Mutations in a minibinder against an OB domain-containing protein

The target is an OB domain-containing protein with the sequence: MEHARPRFIRDMREGEKVSVVGLVVSKSETGYVILDDGTGQATVLVPSDDVLRSIRPGEPIRVIGSVIGEGEIRSYLVQPMKGLDMELYREYMKLREKLKREKDDNQT

The starting binder has the sequence: MKKSKKILKEGLKNSIKYLEENKEHDKYSVDIFKKEDRMLISLYDEDGNENGIIYGDKKVSNFEFDSDKYYSKEEIIKELKEKLKELEE

A model of the two together, with the target as the first chain:
């Protein structure tokens, strides 16, 4: 199975398969949650009622799914990330981008 | 402490499973990021797909991956299984 590319919500584009990590802001009884990763908010369609019941507002989750519209993800997988420090994750992602750019510059 | 070990074990098991099931890629990069009392490990295949995230208290685990190198799937799985065994003992 192919895995999805990690994306910040602001950078995801319709038609992509993405991995997004964010905090659950709210959840509906109709099968979606609102996810905030510090760059934006996305509506995430949850794959089942069992998964929806496992999600707690205020806790981080990792979502793998297809971007089906502006700010919308149809998720195939929801992974609880209880205890993840979202600021640490964002700092890591920014540092990773910077270090990859620096390595590219040094290798030319 | 006990919750931190459980979270770390879950990440290890999930990452091992993903690697064992992935038949399309032979090489992976491993990023380790530590700050204060926290640790995050992220696994990427050679196409840049995120294969796993392992996180927890940095006191409960010591991983020795070089973020500038690619590792074989087998090398990573071996290290992750060894760490998982240490946590279960």

All structures and binding outcomes described here are computed predictions, not measurements.

The first step mutates binder lysine 35 to serine, in the first strand. Predicted binding is impaired. Lys35 lies against target Leu88 and forms a salt bridge with target Glu91. The variant cannot be placed reliably, but a short, neutral serine presumably supplies neither interaction.

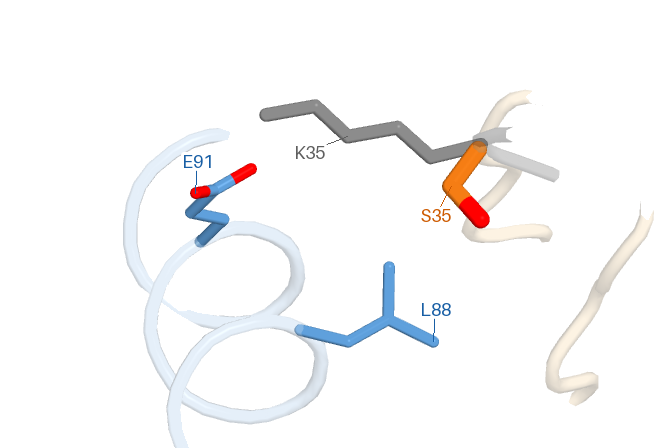
Lysine 35 (gray) to serine (orange), overlaid on the earlier pose, with target Leu88 and Glu91 in blue. The close-ups each come from a single predicted structure, whose polar contacts are dashed; only those that persist from model to model count as bonds in the text.

The second step mutates lysine 35 to tyrosine. Relative to the working design, still the starting sequence, this gives a poorer predicted binder. The binding geometry is again uncertain. Tyrosine offers bulk but no charge to pair with target Glu91, which suggests that size cannot substitute for the salt bridge.

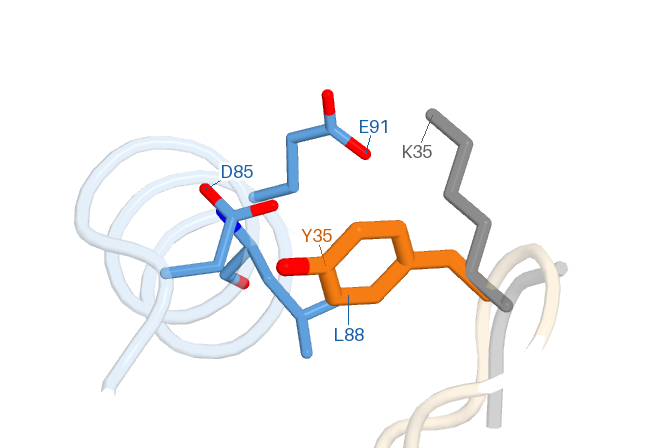
Lysine 35 to tyrosine, overlaid on the earlier pose, with target Asp85, Leu88 and Glu91.

The third step mutates tyrosine 18 to glutamate, in the binder's first helix. This sequence is predicted to bind more tightly and becomes the working design. Tyr18 rests on target Leu77, whereas Glu18 meets target Ile64 and forms a salt bridge with target Arg62. The new charge pair plausibly drives the gain, although the helix also picks up contacts with target Pro80 and Lys82.

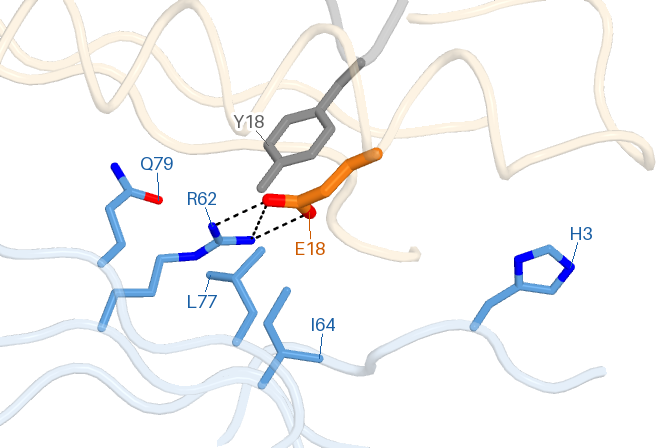
Tyrosine 18 to glutamate, with target Arg62, Ile64 and Leu77.

The fourth step mutates glycine 48 to aspartate, in a binder loop. The computed effect on binding is favorable, and the mutation is kept. Gly48 only grazes target Arg5, Pro6 and Arg96. Asp48 forms salt bridges with Arg96 and Lys100 on the target helix, so the benefit probably comes from placing an acid beside this basic patch.

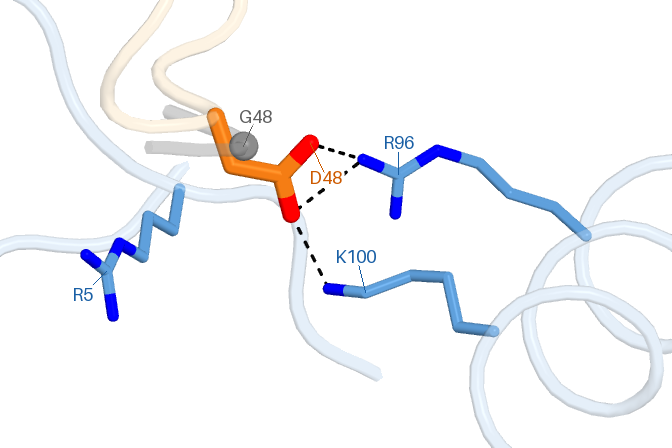
Glycine 48 to aspartate, with target Arg5, Arg96 and Lys100.

The fifth step mutates glutamate 18 to methionine. The variant shows poorer predicted binding, so glutamate stays. In the working design, Glu18 touches target Met1 and His3, makes a backbone hydrogen bond with His3 and pairs with target Arg62. Methionine exchanges all of this for contact with target Ile64, which apparently does not compensate.

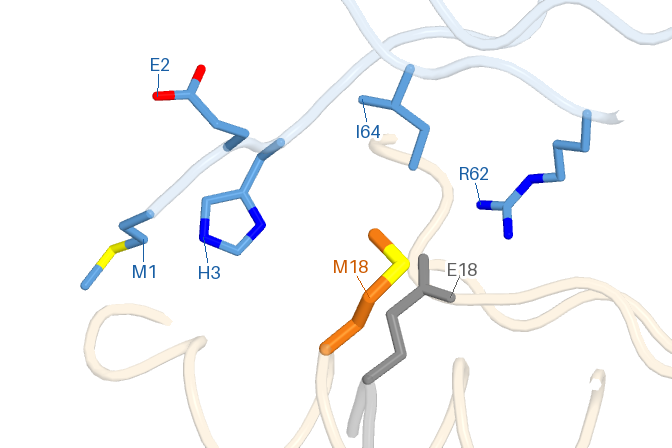
Glutamate 18 to methionine, with target Met1, His3, Arg62 and Ile64.

The sixth step mutates phenylalanine 33 to valine, in the binder's first strand. Modelled binding is impaired, and the mutation is dropped. The Phe33 ring spreads over Leu88, Glu91, Tyr92 and Leu95 of the target helix. Valine reaches only Leu88 and Tyr92, and is probably too small to cover this largely hydrophobic surface.

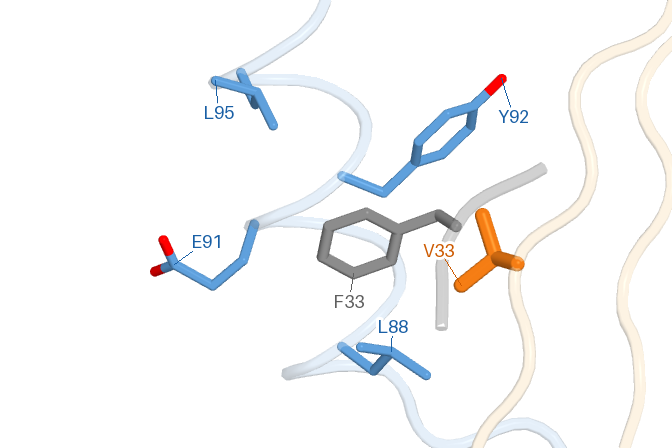
Phenylalanine 33 to valine, with target Leu88, Glu91, Tyr92 and Leu95.

The seventh step mutates phenylalanine 33 to asparagine. Relative to the working design, it yields a far poorer predicted binder and is discarded. No dependable complex emerges, so the new contacts are unknown. A small polar amide is likely a poor match for the target leucines and tyrosine that the ring covers.

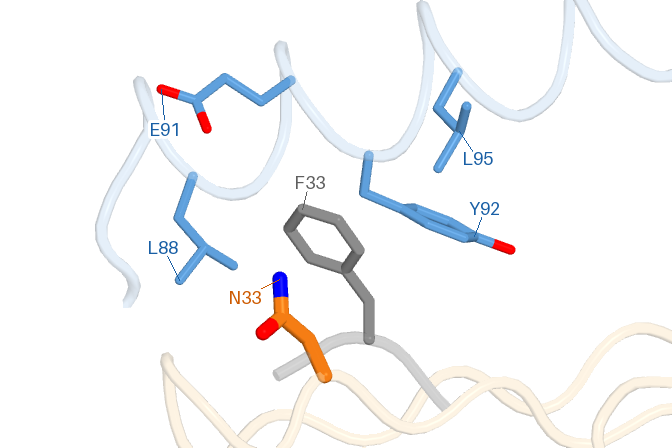
Phenylalanine 33 to asparagine, overlaid on the earlier pose, with target Leu88, Glu91, Tyr92 and Leu95.

The eighth step mutates isoleucine 7 to glutamate, in the binder's first helix. This sequence is expected to bind about as tightly as the working design and is not adopted. Ile7 brushes target Lys82 and Gly83. Glu7 sits more closely against both but forms no salt bridge with the lysine, consistent with a peripheral position that contributes little.

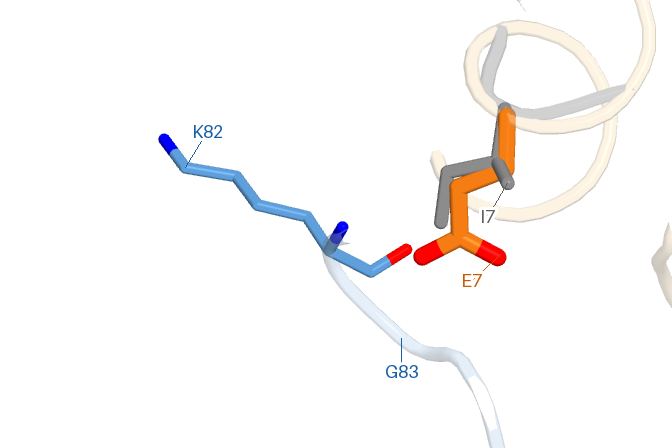
Isoleucine 7 to glutamate, with target Lys82 and Gly83.

The ninth step mutates serine 42 to threonine, in the binder's second strand. The predicted effect is unfavorable, and serine is retained. Both residues lie against target Tyr92, and threonine even adds a hydrogen bond to it, so the local contacts do not explain the result. Shifts elsewhere may contribute: binder Lys3 approaches the like-charged target Lys82, and binder Tyr44 loses contact with target Pro6.

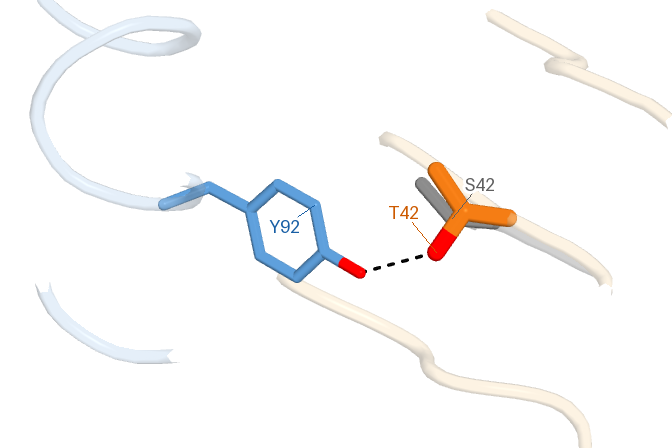
Serine 42 to threonine, with target Tyr92.

The tenth step mutates phenylalanine 33 to leucine. The variant shows much poorer computed binding and is set aside. Like valine, leucine keeps target Leu88 and Tyr92 but gives up Glu91 and Leu95, suggesting that hydrophobicity is insufficient without the broad ring. These contacts do not account for leucine's larger penalty.

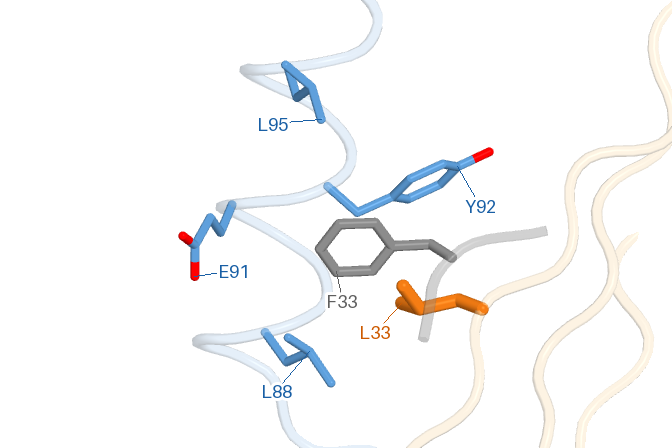
Phenylalanine 33 to leucine, with target Leu88, Glu91, Tyr92 and Leu95.

The eleventh step mutates leucine 40 to proline, in the binder's second strand. Predicted binding is severely impaired, so leucine remains. Leu40 nestles against target Tyr89 and Tyr92; proline keeps Tyr89 but trades Tyr92 for target Met81 and Leu84. Binder Phe33 also loses target Leu88 and Leu95. Proline lacks an amide hydrogen and restricts the backbone, so it may distort the sheet that presents these side chains.

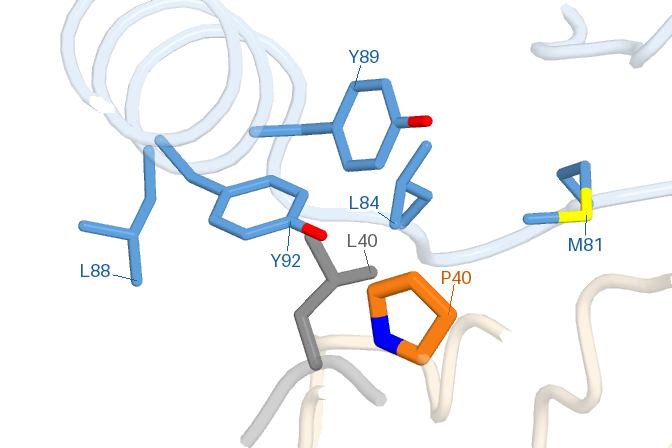
Leucine 40 to proline, with target Met81, Leu84, Tyr89 and Tyr92.

The twelfth step mutates asparagine 51 to glutamine, in the binder's third strand. The result is a poorer predicted binder than the working design and is not kept. Asn51 lies against target His3 and hydrogen-bonds to it, while Gln51 only skims target His3 and Arg62. The extra methylene probably moves the amide out of bonding position.

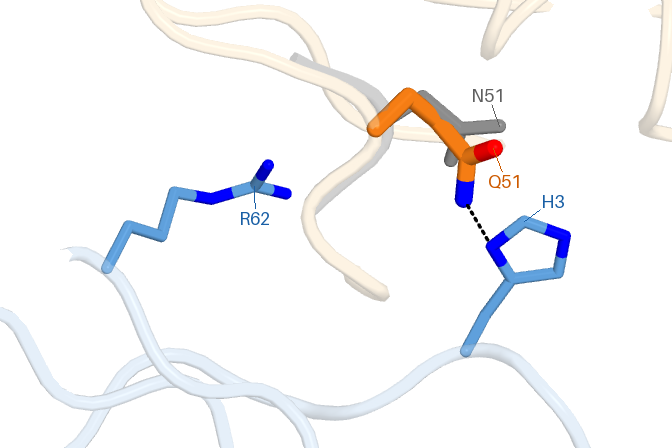
Asparagine 51 to glutamine, with target His3 and Arg62.

The thirteenth step mutates glutamate 50 to lysine, in a binder loop. This sequence is predicted to bind far more loosely and is rejected. Lysine preserves the main-chain hydrogen bond with target Ala4 and the contact with target Pro6, but loses the hydrogen bond to target Ser19 and the salt bridge with target Arg62. The missing hydrogen bond and a positive charge near the arginine are likely causes.

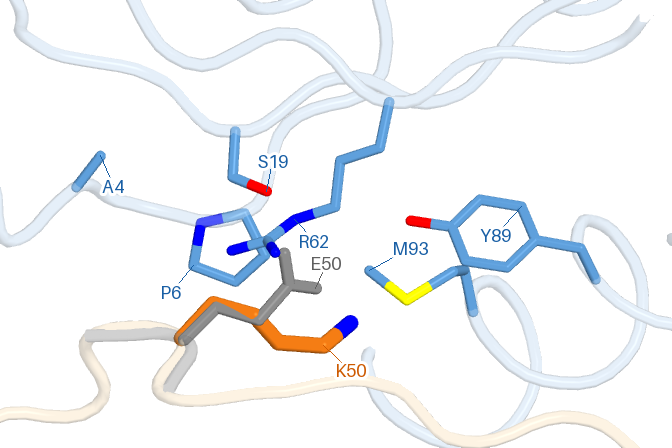
Glutamate 50 to lysine, with target Ala4, Pro6, Ser19 and Arg62.

The fourteenth step mutates glutamate 50 to glutamine. The computed effect is favorable, and the mutation joins the working design. Gln50 gives up the salt bridge but keeps the interactions with target Ala4, Pro6 and Ser19, adding a hydrogen bond to target Tyr89 and a backbone hydrogen bond with target Arg62. An amide can both donate and accept hydrogen bonds, which appears to suit this site better than either charge.

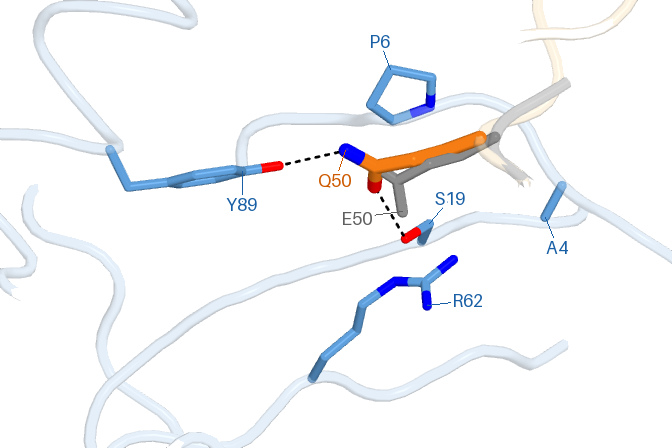
Glutamate 50 to glutamine, with target Ala4, Pro6, Ser19, Arg62 and Tyr89.

The fifteenth step mutates arginine 38 to lysine, in the binder's second strand. The variant shows essentially unchanged predicted binding, and arginine stays. Each side chain lies against target Asp85 and forms a salt bridge with it, so either positive group seems adequate.

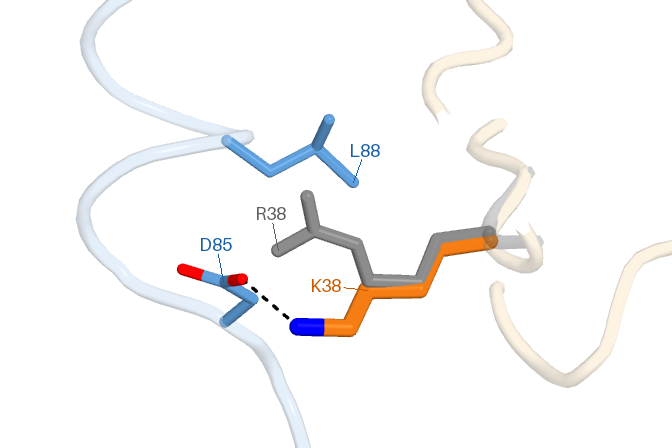
Arginine 38 to lysine, with target Asp85 and Leu88.

The sixteenth step mutates glutamate 18 to aspartate. Modelled binding is impaired, and glutamate is retained. Asp18 keeps the salt bridge with target Arg62 and the backbone hydrogen bond with target His3, and adds a hydrogen bond to target Gln79. It no longer fits closely against target Met1 and His3, however, suggesting that length matters here alongside charge.

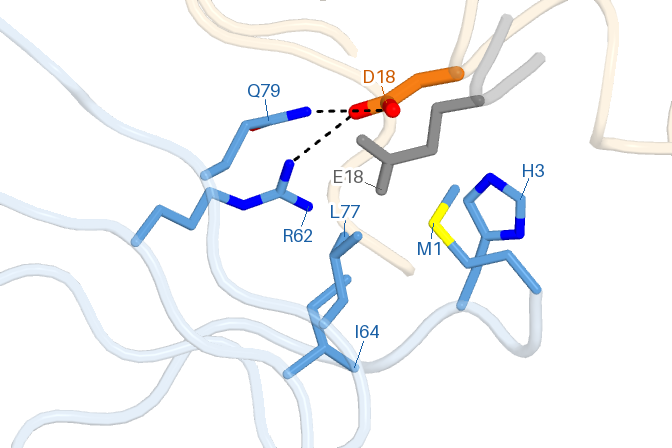
Glutamate 18 to aspartate, with target Met1, His3, Arg62 and Gln79.

The best design overall combines tyrosine 18 to glutamate, glycine 48 to aspartate and glutamate 50 to glutamine. It is predicted to bind far better than the starting binder, with a confidently modelled interface.

Its sequence is: MKKSKKILKEGLKNSIKELEENKEHDKYSVDIFKKEDRMLISLYDEDDNQNGIIYGDKKVSNFEFDSDKYYSKEEIIKELKEKLKELEE

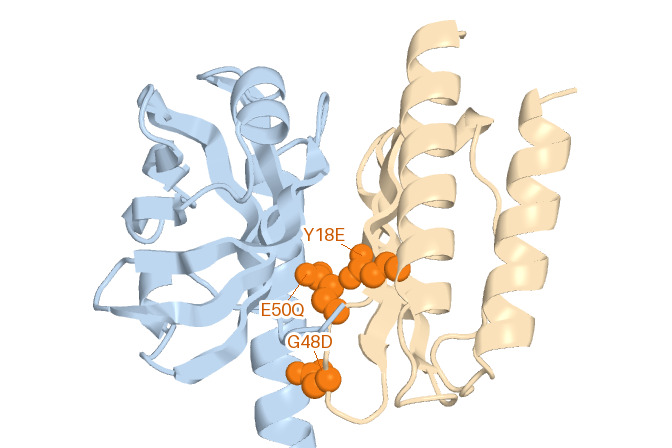
The final complex, with the target in pale blue, the binder in pale orange and the mutated side chains as orange spheres.

Against this target, the predictions favor a binder that covers the helical face formed by Leu88, Tyr89, Tyr92 and Leu95, using an aromatic Phe33, a hydrophobic Leu40 and a small Ser42. Complementary charges surround that patch: binder Lys35 meets target Glu91, arginine or lysine at binder position 38 meets target Asp85, and binder Asp48 meets target Arg96 and Lys100. Near the target's N-terminus and Arg62, the preferred binder residues are a long acid at 18, a neutral glutamine at 50 and the shorter asparagine at 51. Binder Asp31, Tyr44, Ile53 and Tyr55 also line the interface, but their preferences are untested. The predictions disfavor smaller, nonaromatic residues at binder position 33, loss of the charge at 35, proline at 40, threonine at 42, lysine at 50, and departures from the chemistry or length of Glu18 and Asn51.